Reshaping a minibinder for PLAT domain-containing protein 2

The binder covers a stretch of beta strands and adjoining loops on PLAT domain-containing protein 2, where nonpolar side chains lie among tyrosines and charged groups. It is a helical minibinder of 65 residues and meets this surface with its second helix. Nothing here was measured: structures and outcomes alike are computed predictions.

Target sequence: MATNSDVALAEQKCTYTINVKTGTRADSGTDAIIGIVLADKSGDYIEIKDLVSWGGKMPAGHDYFENGNLDIFSGTERWLPGPVCLMRLNSDNSGYKPGWYVEYVDVTKSKTGSVSEHQLFTVEQWLAVDEPPYQLYAERSV

Starting binder, the first working design: QEKEERKEKLLKKAQKFLEKYEKAIKAKKDKKNKGGDKDDDFTNNDISFALFMLRILLKKLEKLQ

Backbone model:
């Protein structure tokens, strides 16, 4: 009946820096809320429901995911034991001109005293209801 | 013990996403029954997300064997 509820596996934390490049074609930018899930081969993952609120690093008043932007996000999350190898971007299709063309996502996982781990995800896809492939997400694996 | 408790937490998460999957499938069926067109992009997004998360969680459960 009673379980050992105080399993105190010390979960390490680290800094994830996520750079997102919005395309330059017409109307590539979005006002939608953009989230991402990052995972390793073992199935450990982090979920960021809103990149801007989670860790937007651009100056105050910056318009995130505007045409041609390279937006920088950074925050502290659990350490993924393996290299980041799986990514899913999501759009909630909200706001003005919600379609979004994303070129790439560049992920760096860093912790003091350790070598940074880096993974580029080439996306080159619309997240939009009215542009091929007519889906509000993109999944990439390496 | 501790390993079994972690497995149970992961199974409960997986069950949550299975329920989200079932809800999304029902929503897609309901839209078709109302004569709706192919405006299923939100429903298809929900379906694919639930499957994506289930895949991740099942990999984690396999590693705990």
């Amino acid at each position: 009946m009673a379980t050992n509820s105080d399993v105190a596996l010390a979960e390490q934390k680290c800094t994830y820096t996520i750079n997102v490049k919005t395309g330059t074609r017409a109307d590539s930018g979005t006002d939608a809320i953009i989230g991402i899930v990052l995972a390793d081969k073992s199935g450990d993952y982090i979920e960021i429901k809103d990149l801007v609120s989670w860790g937007g690093k651009m100056p105050a008043g910056h318009d995130y995911f505007e045409n041609g932007n390279l937006d920088i996000f950074s925050g502290t999350e659990r350490w993924l034991p393996g290299p980041v190898c799986l990514m899913r971007l999501n759009s909630d299709n909200s706001g003005y001109k919600p379609g979004w063309y994303v070129e790439y996502v560049d992920v760096t996982k860093s912790k003091t005293g350790s070598v940074s781990e880096h993974q580029l995800f080439t996306v080159e896809q619309w997240l939009a209801v009215d542009e091929p492939p007519y889906q509000l997400y993109a999944e990439r694996s390496v | 013990q501790e390993k079994e408790e972690r497995k149970e937490k992961l199974l409960k998460k997986a069950q949550k996403f299975l329920e989200k999957y079932e809800k999304a499938i029902k929503a897609k069926k309901d839209k078709k029954n109302k004569g709706g067109d192919k405006d299923d992009d939100f429903t298809n997004n929900d379906i694919s997300f639930a499957l994506f998360m289930l895949r991740i969680l099942l990999k984690k459960l396999e590693k705990l064997q």

Do E to Q at position 2, F to Y at 42 and S to P at 48 reduce affinity? Binder E2 has no lasting contact, F42 touches target N93 and L136, and S48 hydrogen-bonds to target R88 beside Y137. No, predicted affinity seems steady. The variant's placement is uncertain, so this hardly shows that the helix tolerates proline, and it is set aside.

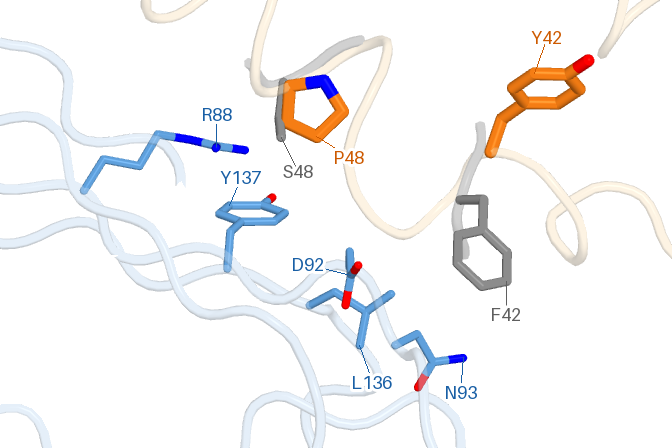
S to P at 48 and F to Y at 42 near target R88, N93, L136 and Y137, with old side chains gray, new ones orange and target residues blue. Throughout, dashed lines are the polar contacts of just the one model drawn; the description keeps to bonds found in a majority of the models.

If E to D at position 2 and F to A at 52 were made, would binding suffer? Binder E2 is free of the target, while F52 rests on target V37, L86, M87, R88 and E139. Yes, predicted binding would suffer. No reliable pose emerges. Losing the ring probably uncovers a largely nonpolar patch, though that substitution is not tested alone.

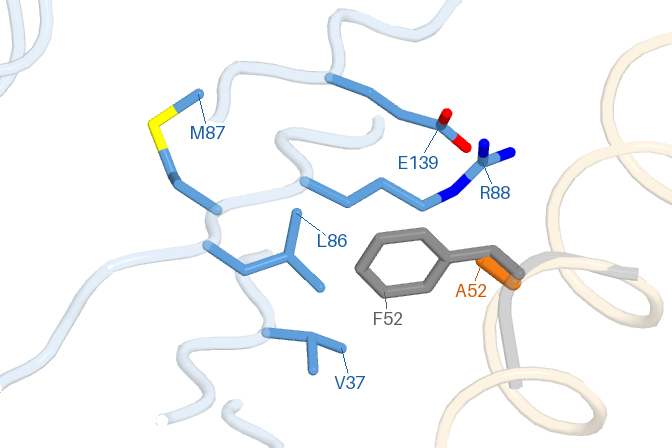
F to A at 52, overlaid on the earlier pose, near target V37, L86 and R88.

Which way would binding move with N to D at position 45 and I to F at 56? Binder N45 hydrogen-bonds to target R88 and touches Y137; binder I56 sits against target A39, G43 and L86. Downward, the model suggests. The pose is unresolved, and either crowding by the ring or altered hydrogen bonding could be responsible.

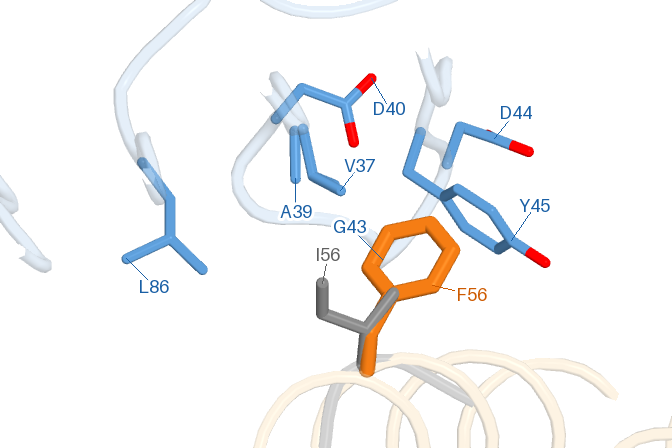
I to F at 56, overlaid on the earlier pose, near target A39, G43 and L86.

Are D to A at position 41 and N to E at 45 bad news? Binder D41 touches target V129, and N45 bonds to target R88. No, the predicted news is neither good nor bad. Without a dependable pose, contacts cannot explain this, and the starting binder stays.

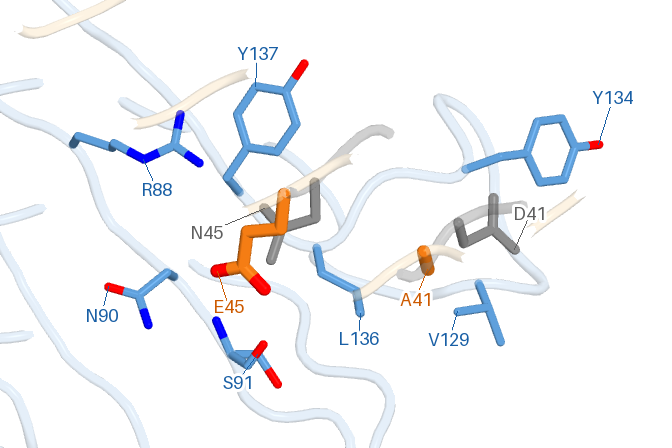
N to E at 45 and D to A at 41 near target R88, V129 and Y137.

Do E to Q at position 5, F to L at 42 and F to P at 52 make a better or worse binder? Binder E5 grazes target T3, F42 meets target N93 and L136, and F52 covers the patch around target V37. A worse one, by prediction. Its placement is unclear. Proline removes the ring and may distort the helix, but the other substitutions could contribute.

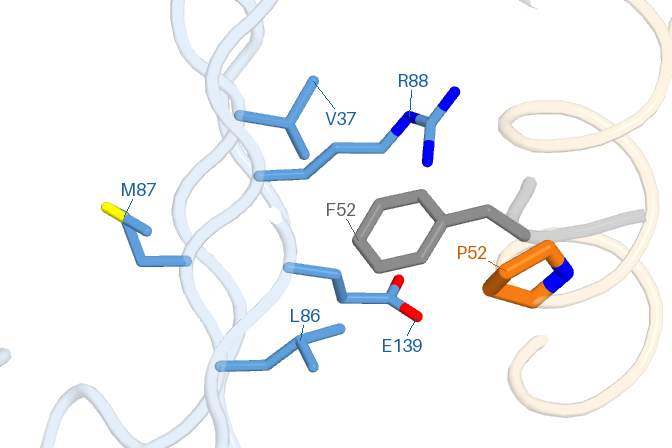
F to P at 52 near target V37, L86 and R88.

Would you expect I to S at position 56 to help engagement? The isoleucine lies against target A39, G43 and L86. No, it is expected to hinder it. The model finds no firm pose; a small polar serine presumably covers this nonpolar spot poorly.

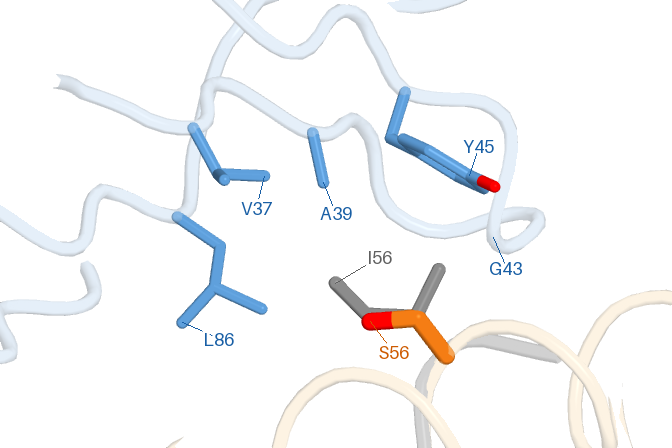
I to S at 56, overlaid on the earlier pose, near target A39, G43 and L86.

Does D to A at position 41, which touches target V129, reduce affinity on its own? No, predicted affinity rises greatly, and this becomes the working design. Alanine still meets target V129, probably sparing the cost of holding a charge against a nonpolar side chain, and it also favors a helix. The earlier pairing with glutamate at binder position 45 apparently masked this benefit.

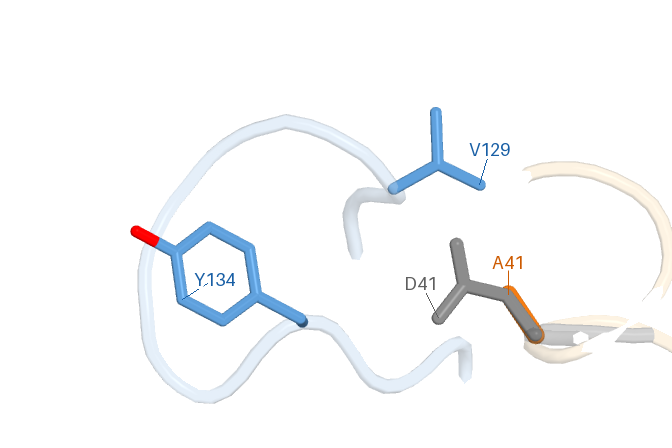
D to A at 41 near target V129 and Y134.

If K to E at position 38 and K to Y at 60 were made, would binding suffer? Binder K38 has no regular partner. Binder K60 lies along target G43 and D44, with a salt bridge to D44 and a backbone hydrogen bond to S42. Yes, predicted binding would suffer badly. Binder E38 stays free, Y60 trades those contacts for target K41, and N45 leaves target Y137. The bulky ring may fit this loop poorly, although the charge reversal could also matter.

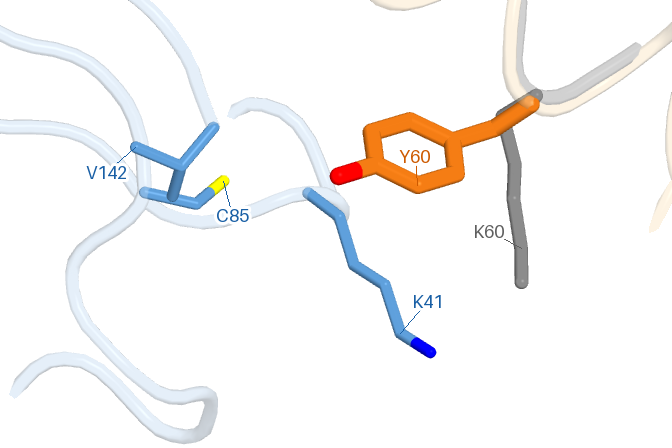
K to Y at 60, with the old binder overlaid on the new pose, near target K41, C85 and V142.

If the working design acquires N to A at position 45, where does binding go? The asparagine hydrogen-bonds to target R88 and N90 and touches L136 and Y137. Probably nowhere; the prediction stays flat. Only the backbone hydrogen bond to target R88 survives, suggesting that the side chain adds little overall. The working design keeps N45.

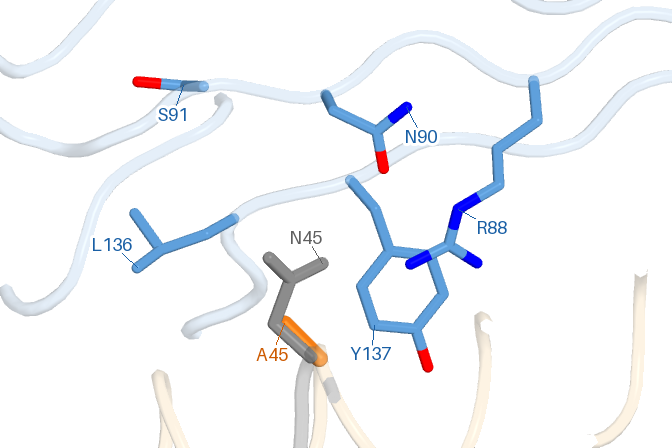
N to A at 45 near target R88, N90 and Y137.

Are I to L at position 56 and L to R at 58 bad news? Binder I56 contacts target A39, G43, Y45 and L86, while L58 has no stable contact. No, they are good news for predicted binding, and both are carried forward. Binder L56 retains all but target L86, R58 stays off the target, and binder K59 now reaches target G43. Leucine may seat the helix better, or arginine may suit an exposed position; the effects cannot be separated.

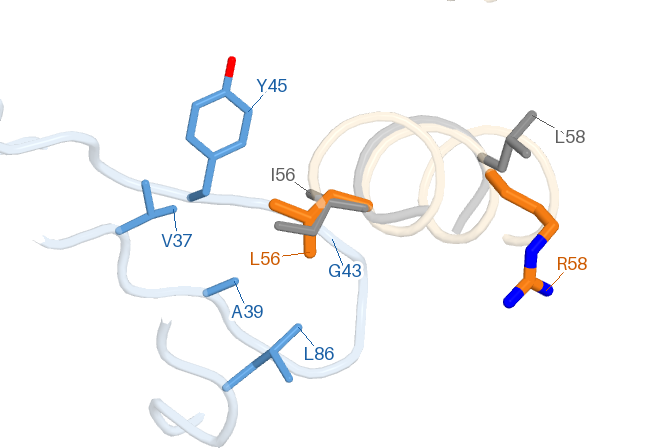
I to L at 56 and L to R at 58, with target A39, G43, Y45 and L86.

Does K to Q at position 60, the salt-bridge partner of target D44, make a better or worse binder? Neither; modelled binding stays comparable, and the variant is not kept. Glutamine loses the bridge, preserves the other loop contacts and hydrogen-bonds to the backbone of target G43, plausibly an even trade.

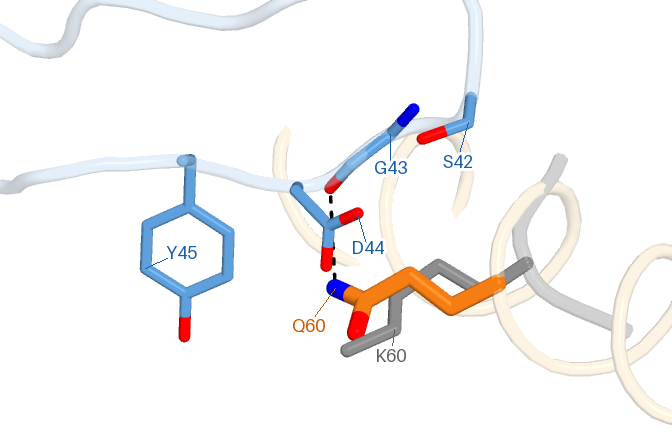
K to Q at 60 near target S42, G43 and D44.

Would you expect K to R at position 7, K to V at 38 and K to L at 59 to help? Of these lysines, only K59 consistently meets the target, at G43. No, predicted engagement seems unaffected, so the working design stands. Binder L59 keeps that contact, which perhaps needs no charge. Binder R7 and V38 remain free, and R55 loses a salt bridge to target E139.

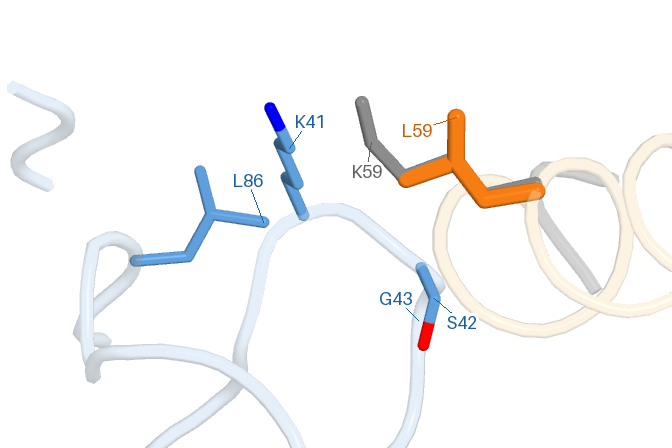
K to L at 59 near target S42 and G43.

Do K to Q at position 60 and K to A at 63 reduce affinity? Binder K60 pairs with target D44, and K63 leans on target S42. No, computed affinity seems steady, and neither is adopted. Binder Q60 again bonds to target G43, A63 loses contact, and binder R6 gains a salt bridge to target D44. The lysine at 63 appears dispensable here.

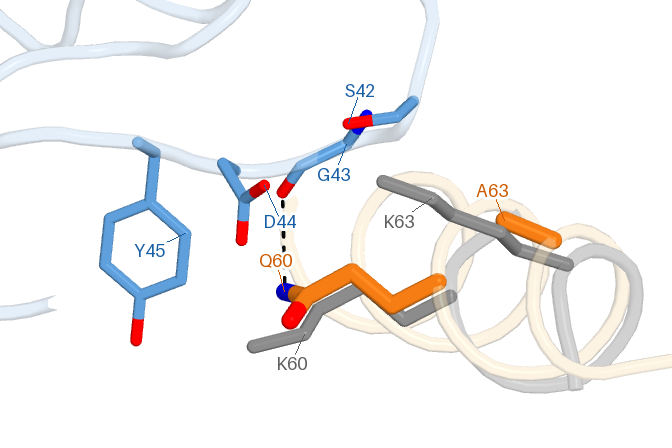
K to Q at 60 and K to A at 63 near target S42, G43 and D44.

If N to A at position 45 were made now, would binding suffer? Here the asparagine bonds to target R88 and touches L136 and Y137. No, it is predicted to hold steady, and N45 stays. Alanine keeps the backbone bond and target Y137, while binder F42 gains target D92. Again the amide seems optional.

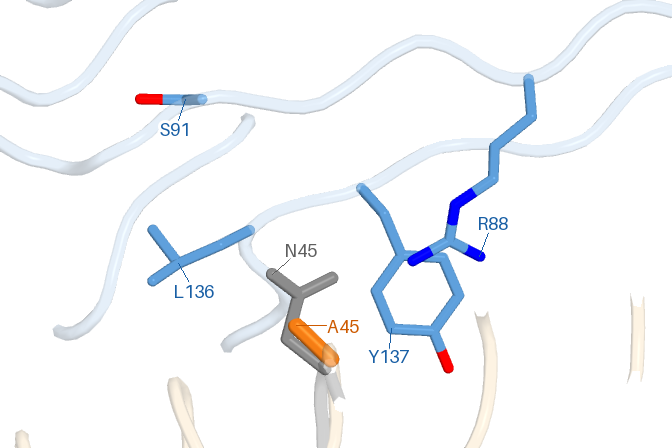
N to A at 45 near target R88, L136 and Y137.

Which way would binding move with D to A at position 46, K to L at 59 and K to Q at 60? Binder D46 has no persistent contact, K59 touches target G43, and K60 pairs with target D44. Upward, the model predicts, and this becomes the working design. Binder A46 stays free, L59 spans target S42 and G43, and Q60 bonds to the backbone of target G43. Binder M53 gains target V37, while R55 loses its bridge to target E139. Since Q60 alone changed little, the gain may reflect alanine steadying the helix or the substitutions acting together.

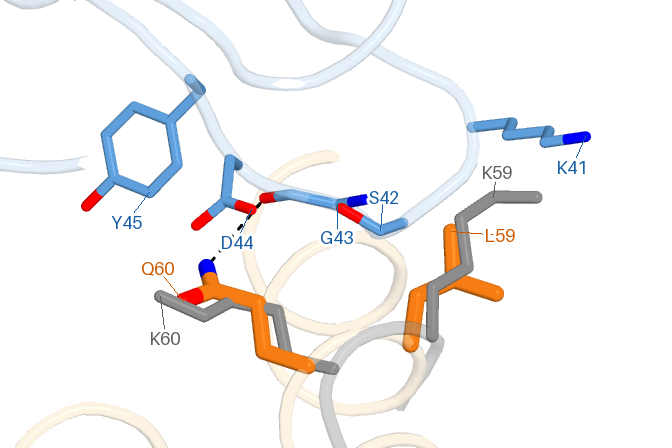
K to Q at 60 and K to L at 59 near target S42, G43 and D44.

Are L to M at position 56, Q to L at 60 and K to Y at 63 bad news? Binder L56 meets target A39, G43 and Y45, Q60 follows target S42 through D44, and K63 touches target S42. Yes, very bad news for predicted binding. Binder M56 shifts to target G43 and L86, and L60 keeps only the backbone bond to target S42, a residue that binder Y63 touches and L59 loses. Losing a polar partner for the loop is a plausible cause, but none is isolated.

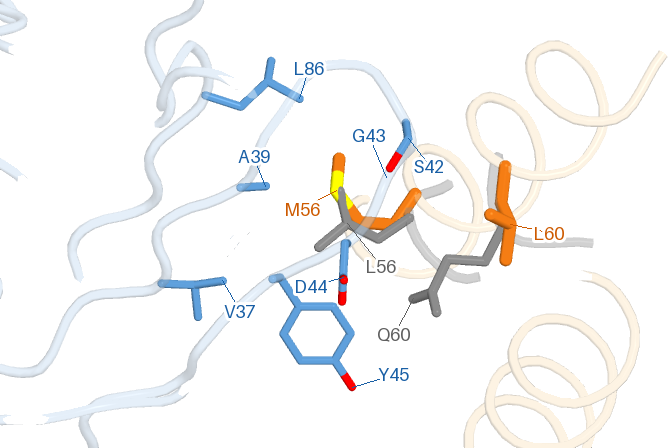
L to M at 56 and Q to L at 60 near target A39, G43, D44 and L86.

Do K to E at position 9, D to K at 37 and F to N at 42 make a better or worse binder? Only F42 has regular partners, target N93 and L136. Neither; the prediction is comparable, and the working design stands. Binder E9 stays free, K37 brushes target V129, and N42 only skims the ring's former partners. Binder N45 gains a hydrogen bond to the backbone of target S91, possibly compensating.

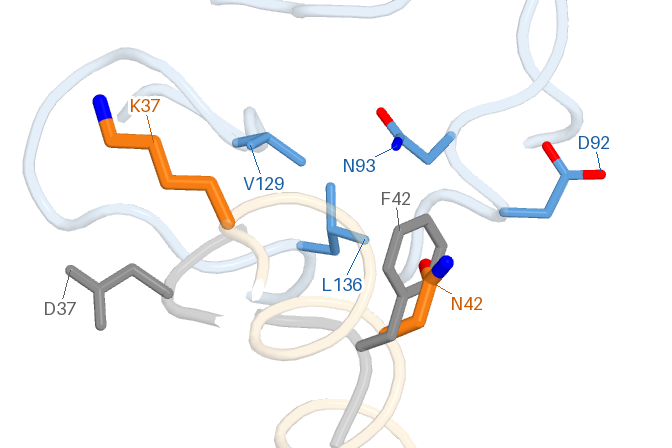
F to N at 42 and D to K at 37 near target N93, V129 and L136.

Would you expect E to Q at position 5 and N to A at 45 to help? Binder E5 is now clear of the target, while N45 bonds to target R88 and N90. No, modelled engagement seems unaffected, and neither is kept. Binder Q5 stays free, and A45 retains the backbone bond to target R88 and contact with Y137, which apparently suffice.

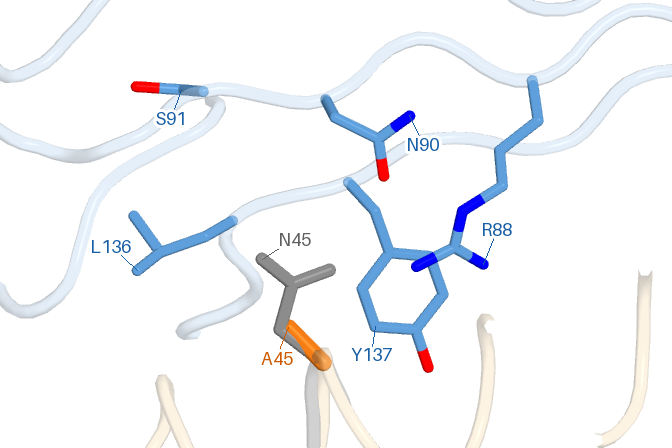
N to A at 45 near target R88, N90 and Y137.

Do F to K at position 42 and N to A at 45 reduce affinity? The ring rests on target N93 and L136, and the asparagine bonds to target R88 and N90. No, predicted affinity seems steady, and the variant is set aside. Binder K42 lightly brushes target D92, N93 and L136, while A45 keeps its backbone bond and target Y137. Neither original side chain seems essential.

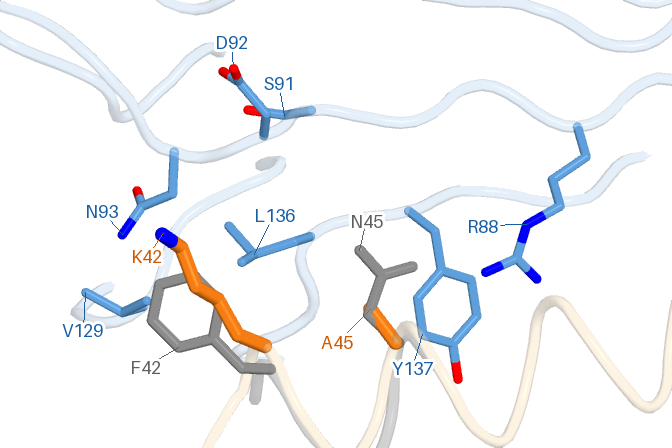
N to A at 45 and F to K at 42 near target R88, N93, L136 and Y137.

The best design overall, predicted to bind far better than the start, carries D to A at positions 41 and 46, I to L at 56, L to R at 58, K to L at 59 and K to Q at 60.

Its sequence: QEKEERKEKLLKKAQKFLEKYEKAIKAKKDKKNKGGDKDDAFTNNAISFALFMLRLLRLQLEKLQ

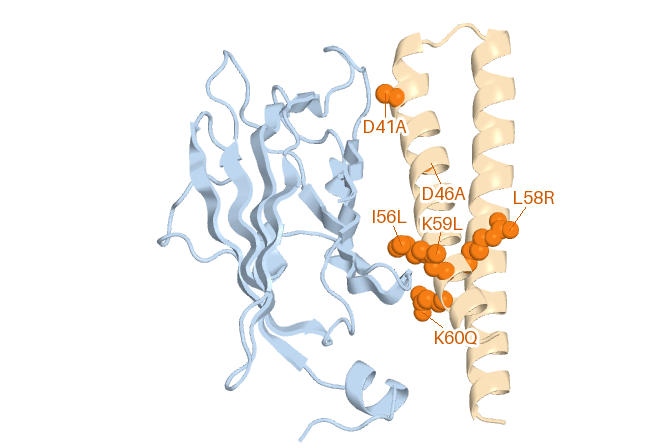
The final complex, with the target pale blue, the binder pale orange and side chains that differ from the start as orange spheres.

The predictions favor a helix with alanine rather than aspartate at position 41, against target V129 and L136; this is the clearest individual gain. They also favor a nonpolar center, with binder F52 over target V37 and R88, and leucine or isoleucine at 56 against target A39, G43 and Y45. At binder position 60, a long polar side chain, glutamine or lysine, suits target S42 through D44. Binder S48 and F49 at target R88, M53 at target Y45 and L59 at target G43 fill out the modelled interface, though their separate worth is untested, as is that of binder A46 and R58.

Binder positions 42 and 63 appear permissive, and 45 accepts asparagine or alanine. The predictions argue against serine at 56 and, from combined substitutions only, against removing the ring at 52, acidic residues at 45, phenylalanine or methionine at 56, and tyrosine or leucine at 60.